The binder covers a surface of ferrous iron transport protein A from Eubacteriales that is formed by the N-terminal segment, a short helix with its following loop, and the C-terminal strand. The binder is a 118-residue nanobody, and both chains are numbered sequentially, without an antibody scheme. All structures and effects come from computational prediction, and none is confirmed by experiment.

Target: MMAYDEKRGMEMEINLDRLMPGFHGVVTSVNTDEMLRLRLRDFGLVTGTKVTVRYKSPDGGVTALELRGTVVALRTCELRKIRVRLI

Starting nanobody: QVQLVESGGGLVQAGGSLRLSCAASGSTSSIRIVGWYRQAPGKERELVAAINGRGGGSYYADSVKGRFTISRDNAKNTVYLQMNSLKPEDTAVYYCAARRIGTRGLYWGQGTQVTVSS

In the starting model, binder Ile33 lies against target Met12, Phe23 and Ile87, while CDR2 meets target Gly22 and Phe23. Binder Arg99 hydrogen-bonds to the backbone of target Glu11 and Leu86, and binder Asp62 forms a salt bridge with target Arg18. Each mutant is compared with the parent sequence, the best design up to that point.

## Mutant 1: R104H

The predicted grip of the R104H mutant neither tightens nor loosens. In CDR3, Arg104 sits near the like-charged target Arg85, whereas histidine only grazes Arg85 and Tyr4. Removing this charge brings no evident gain, and the parent sequence stays.

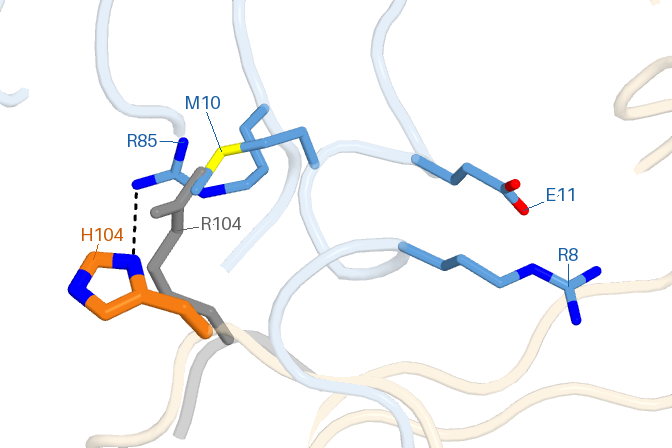
R104H is shown with target Arg8, Met10, Glu11 and Arg85, with the old side chain gray, the new one orange and target residues blue. Dashes in these pictures mark polar contacts in a single prediction; the text counts only contacts that most of the models share.

## Mutant 2: G57S+G105S

G57S+G105S is likely neutral for binding and is not retained. Ser57 in CDR2 turns a glancing contact into a hydrogen bond to the target Pro21 backbone and packing against Gly22 and Phe23. Ser105 in CDR3 loses its faint contact with target Asp5 and Glu6, and binder Tyr59 leaves target Phe23, so gains and losses may cancel.

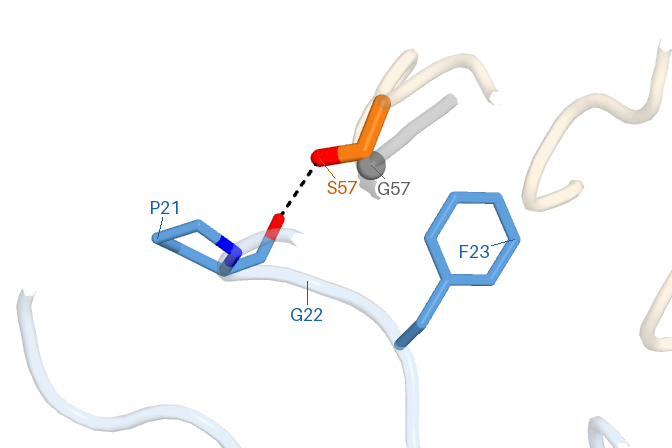
G57S is shown with target Pro21, Gly22 and Phe23.

## Mutant 3: N52P+T103E

With N52P+T103E, the modelled binder appears to bind more tightly. In CDR2, Asn52 hydrogen-bonds to the target Gly22 backbone and touches Phe23; proline gives up the bond and rests against both residues. In CDR3, Glu103 reaches target Tyr4, where threonine has no lasting contact.

Binder Gly57 also gains a backbone hydrogen bond with target Pro21, and binder Arg32 gains packing and a hydrogen bond with target His24. Proline may stiffen CDR2 in a suitable shape, but neither substitution can be credited alone. Both enter the parent sequence.

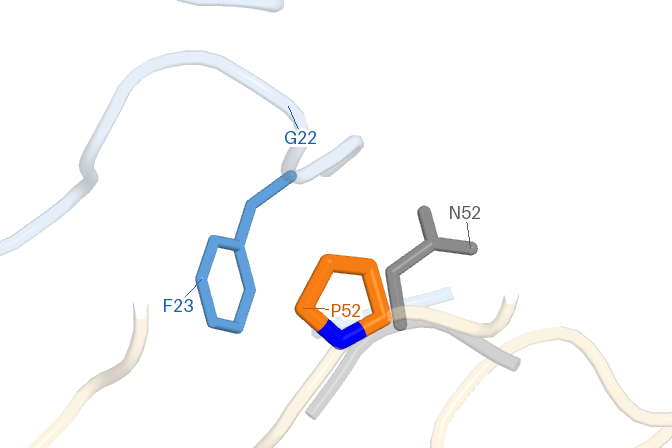
N52P is shown with target Gly22 and Phe23.

## Mutant 4: I33M

Predicted engagement of the target wanes with I33M, which is discarded. Both side chains at this CDR1 position contact target Met12, Phe23 and Leu86, so the contacts do not explain the loss. The longer, more flexible methionine may fit this hydrophobic patch less well.

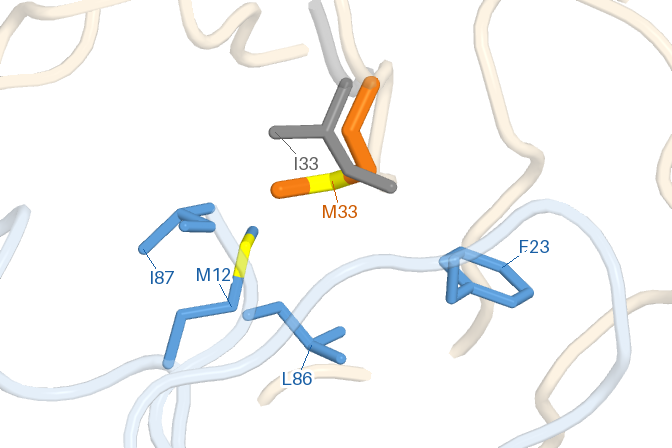
I33M is shown with target Met12, Phe23, Leu86 and Ile87.

## Mutant 5: S58A

With S58A, binding holds steady in the model. Ser58 in CDR2 only brushes target Met20 and Phe23, and alanine brushes Phe23 alone. Neither the serine hydroxyl nor the hydrogen bond from binder Arg32 to target His24, also lost, seems essential. The parent sequence is unchanged.

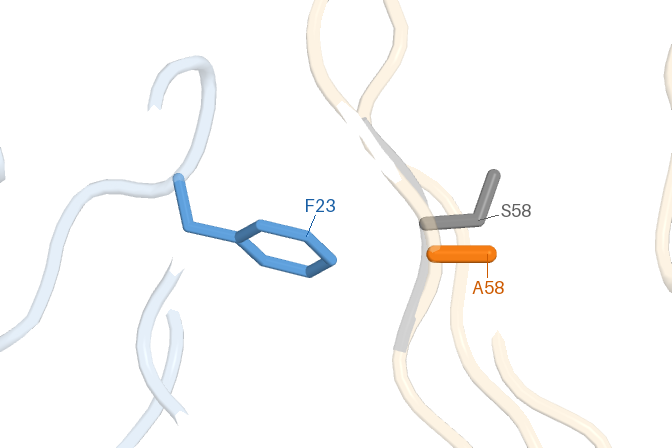
S58A is shown with target Phe23.

## Mutant 6: E103S+Y107Q

After E103S+Y107Q, the binder is predicted to hold the target more loosely. In CDR3, Glu103 lies against target Tyr4, and Tyr107 against Ala3 and Tyr4. Neither replacement keeps a stable contact, and binder Arg32 leaves target His24. Reduced coverage of the target's N-terminal segment plausibly contributes, and the pair is dropped.

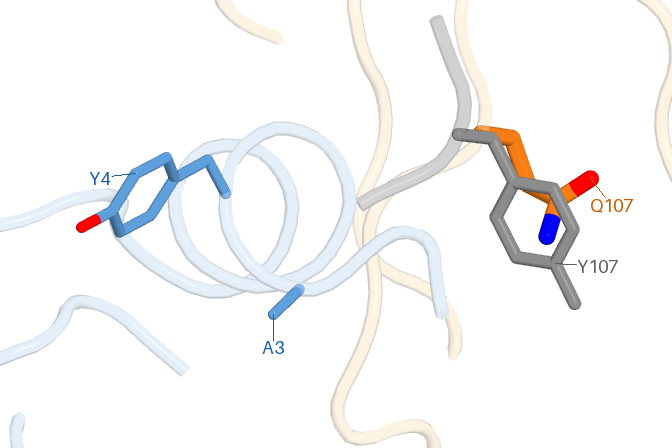
Y107Q is shown with target Ala3 and Tyr4.

## Mutant 7: G57L

The modelled grip of the G57L mutant loosens. Leucine keeps the backbone hydrogen bond with target Pro21 and adds contact with Met20, while binder Arg32 loses its bond to target His24. The contacts offer no clear explanation, although a bulky side chain may strain a loop that tolerates glycine or serine. Gly57 stays.

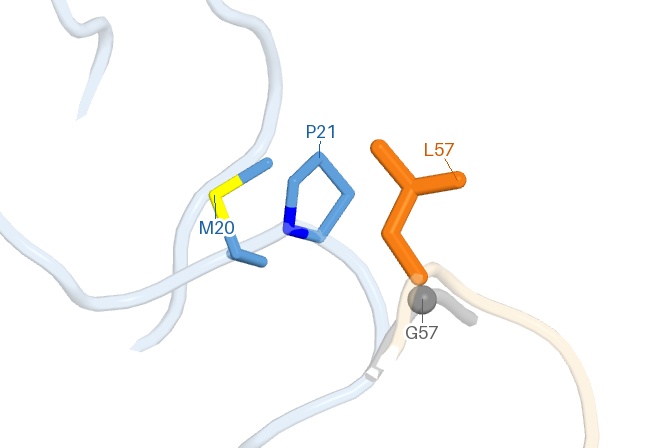
G57L is shown with target Met20 and Pro21.

## Mutant 8: P52I+S58P

P52I+S58P is likely very detrimental to binding and is rejected. In the parent sequence, Pro52 rests on target Gly22 and Phe23, and Ser58 lies at the edge of Met20 and Phe23. The mutant yields no reliable complex. Removing one proline and adding another may reshape CDR2, but their effects are not separable.

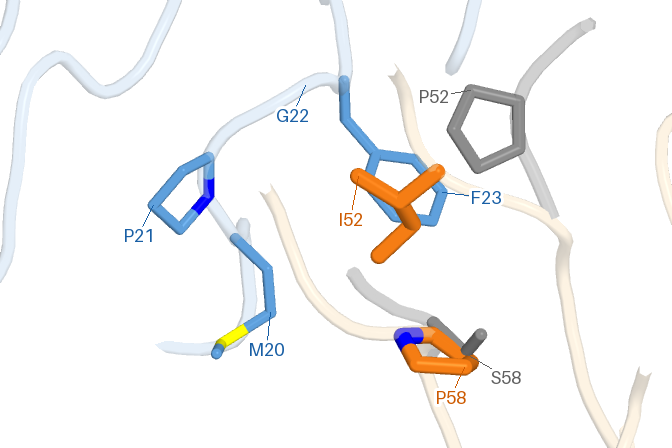
P52I+S58P is overlaid on the parent pose with target Met20, Pro21, Gly22 and Phe23.

## Mutant 9: I33V

With I33V, the binder appears to bind more tightly in the prediction, and valine joins the parent sequence. It keeps the contacts with target Met12, Phe23 and Leu86, while binder Arg32 loses its hydrogen bond to target His24. The order of valine, then isoleucine, then methionine suggests that the patch prefers a compact, branched side chain.

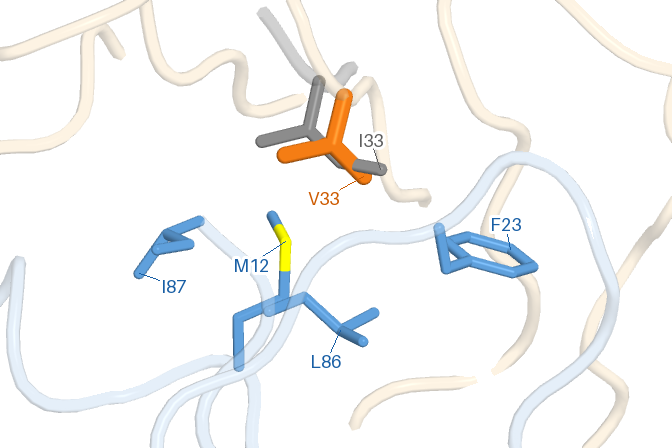
I33V is shown with target Met12, Phe23, Leu86 and Ile87.

## Mutant 10: G57E

Computed engagement wanes sharply with G57E, which is not kept. Gly57 pairs with target Pro21 through the backbone, but the mutant cannot be placed with confidence. As with leucine, size may be the obstacle, compounded here by a charge beside a largely nonpolar stretch of the target.

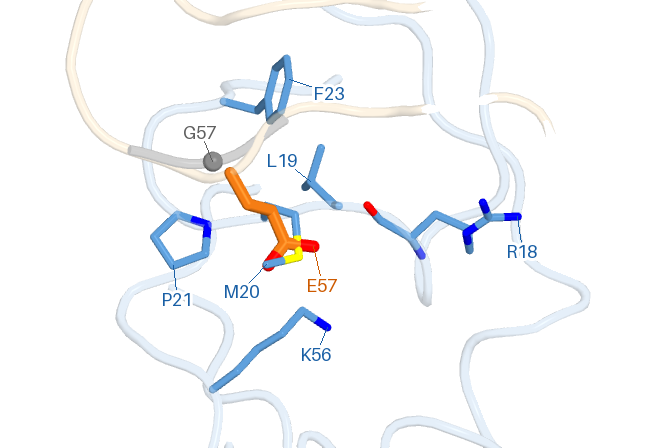
G57E is overlaid on the parent pose with target Arg18, Met20, Pro21 and Phe23.

## Mutant 11: I51L+Y59R

With I51L+Y59R, binding drops steeply in the model. In CDR2, Ile51 only skims target Phe23, whereas Tyr59 lies against target Ile14 and Arg18. No dependable pose emerges. Arginine would replace an aromatic ring with a positive charge beside Arg18, although I51L may also contribute. Neither is retained.

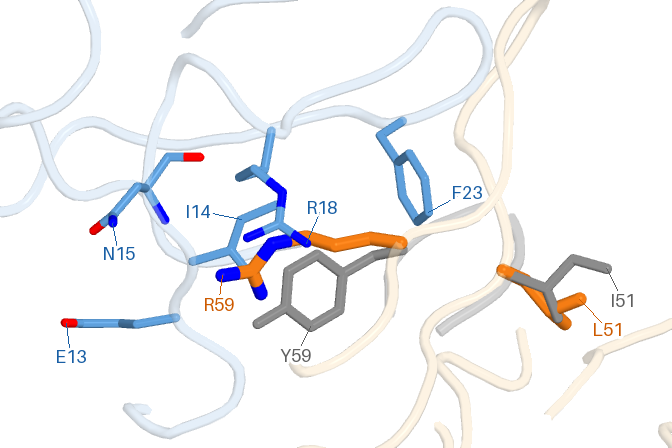
I51L+Y59R is overlaid on the parent pose with target Ile14, Arg18 and Phe23.

## Mutant 12: R54T+R99Q

After R54T+R99Q, the binder is expected to hold on far more loosely, and the pair is discarded. Arg54 in CDR2 has only marginal contact with target Gly22. Arg99 in CDR3 hydrogen-bonds to the backbone of target Gly9, Glu11 and Leu86 and lies against Arg85 and Ile87. The mutant's placement is uncertain, perhaps because the shorter glutamine cannot bridge these segments, though neither substitution is isolated.

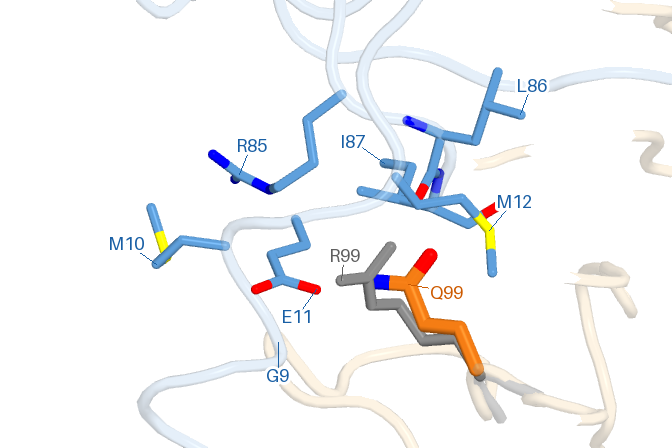
R99Q is overlaid on the parent pose with target Gly9, Glu11, Arg85, Leu86 and Ile87.

## Mutant 13: R32L

The predicted grip of the R32L mutant loosens greatly, so Arg32 stays. This CDR1 arginine contacts target His24 and Ile87 and hydrogen-bonds to the backbone of Ile87, the C-terminal residue. Leucine gives no credible complex. The arginine's reach and hydrogen bonding apparently outweigh any repulsion from nearby target Lys50.

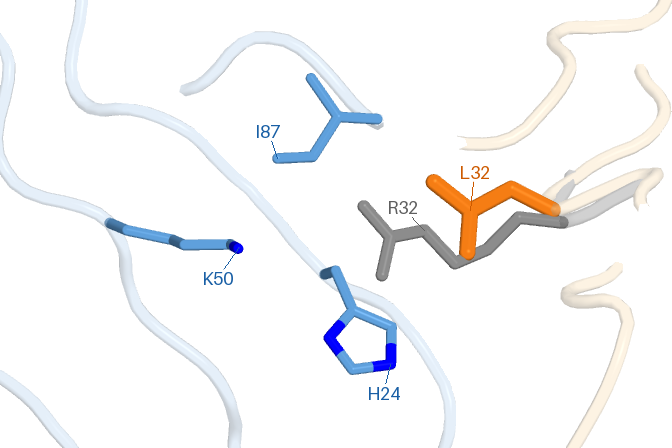
R32L is overlaid on the parent pose with target His24, Lys50 and Ile87.

## Mutant 14: V34T+S58T

V34T+S58T is likely beneficial for binding, and both substitutions enter the parent sequence. Position 34 in CDR1 has no consistent target contact before or after, and Thr58, like serine, only grazes target Met20 and Phe23. The contacts do not account for the gain, which may come from altered loop support at either position.

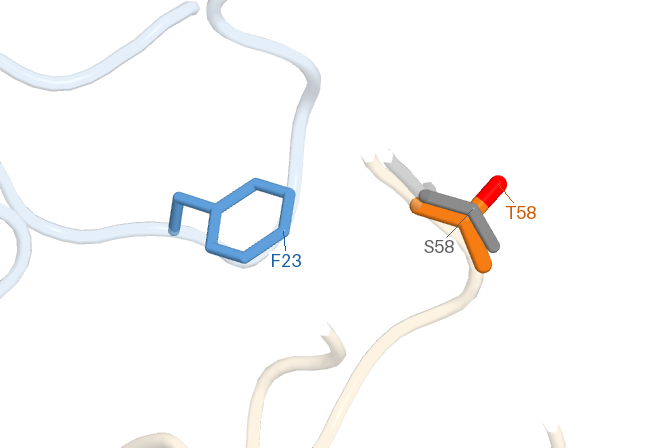
S58T is shown with target Phe23.

## Mutant 15: A50S+R99S

With A50S+R99S, the modelled binder appears to bind much less tightly. Ala50 in CDR2 contacts target Phe23, and Arg99 links the backbones of target Glu11 and Leu86. The mutant has no trustworthy pose and is dropped. This again points to a need for arginine at position 99, although a new hydroxyl beside Phe23 could also be costly.

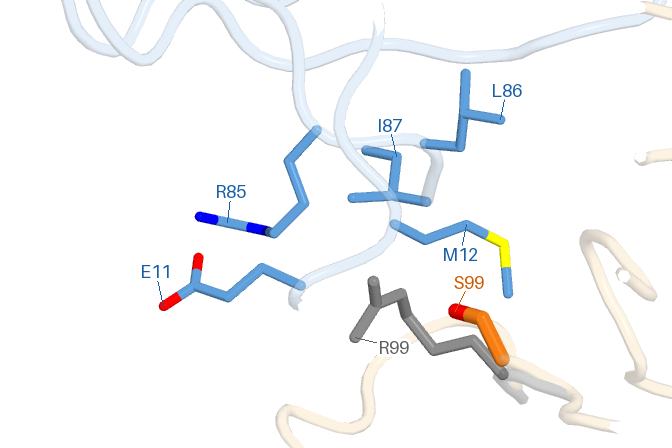
R99S is overlaid on the parent pose with target Glu11, Arg85, Leu86 and Ile87.

## Mutant 16: R54L

Predicted engagement persists unchanged with R54L, and the parent sequence stands. Leucine loses the arginine's slight contact with target Gly22. Arg54 thus seems dispensable, which makes R99Q the likelier cause of the loss in mutant 12.

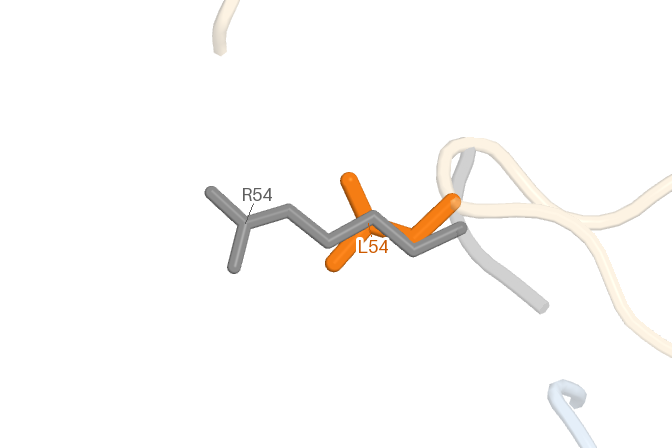
R54L is shown, with no target residue close enough to be drawn.

## Mutant 17: G105N

With G105N, binding holds steady in the model, and the substitution is not adopted. The Gly105 backbone hydrogen-bonds to target Tyr4, whereas asparagine makes no lasting contact. Binder Leu106 also loses its backbone bond with target Asp5, and binder Tyr107 leaves Tyr4. These losses carry no evident cost, suggesting some slack in this part of the interface.

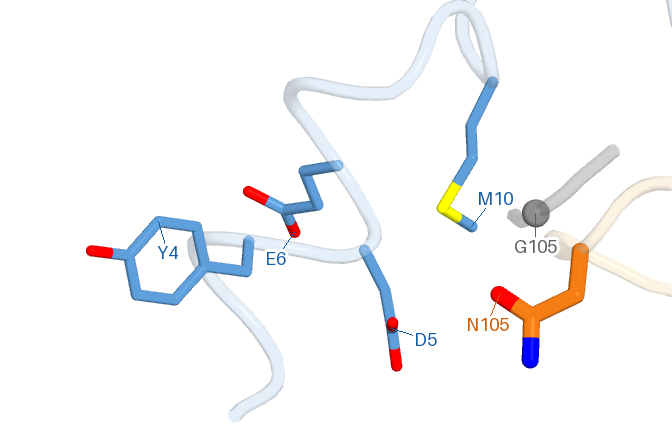
G105N is shown with target Tyr4, Asp5, Glu6 and Met10.

## Final design and target preferences

The best design is mutant 14, carrying I33V+V34T+N52P+S58T+T103E. Its interface is modelled with confidence, and it is predicted to bind far better than the starting nanobody.

Final nanobody: QVQLVESGGGLVQAGGSLRLSCAASGSTSSIRVTGWYRQAPGKERELVAAIPGRGGGTYYADSVKGRFTISRDNAKNTVYLQMNSLKPEDTAVYYCAARRIGERGLYWGQGTQVTVSS

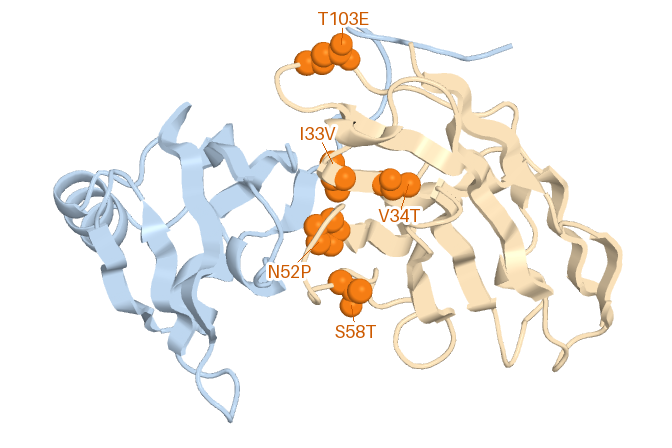
The final complex is shown with the target pale blue, the binder pale orange and side chains that differ from the start as orange spheres.

The predictions favor compact nonpolar residues around target Phe23: binder Val33, which also meets Met12 and Leu86, along with Ala50 and Pro52. They favor long hydrogen-bond donors at the target's C-terminus, namely binder Arg32 and probably Arg99, despite nearby positive charges. A small residue at binder position 57 suits target Pro21. Binder Tyr59 covers target Ile14 and Arg18, and binder Glu103 and Tyr107 cover target Tyr4, though these three are tested only in paired substitutions. The untested binder Tyr37 and Asp62 keep their contacts with target Met12 and Arg18, respectively.

Binder positions 54, 104 and 105 tolerate some change, and the threonines at 34 and 58 are favored as a pair. The predictions argue against methionine at 33, large or charged residues at 57 and leucine at 32, and, less directly, against shortening Arg99, placing arginine at 59 or moving the CDR2 proline.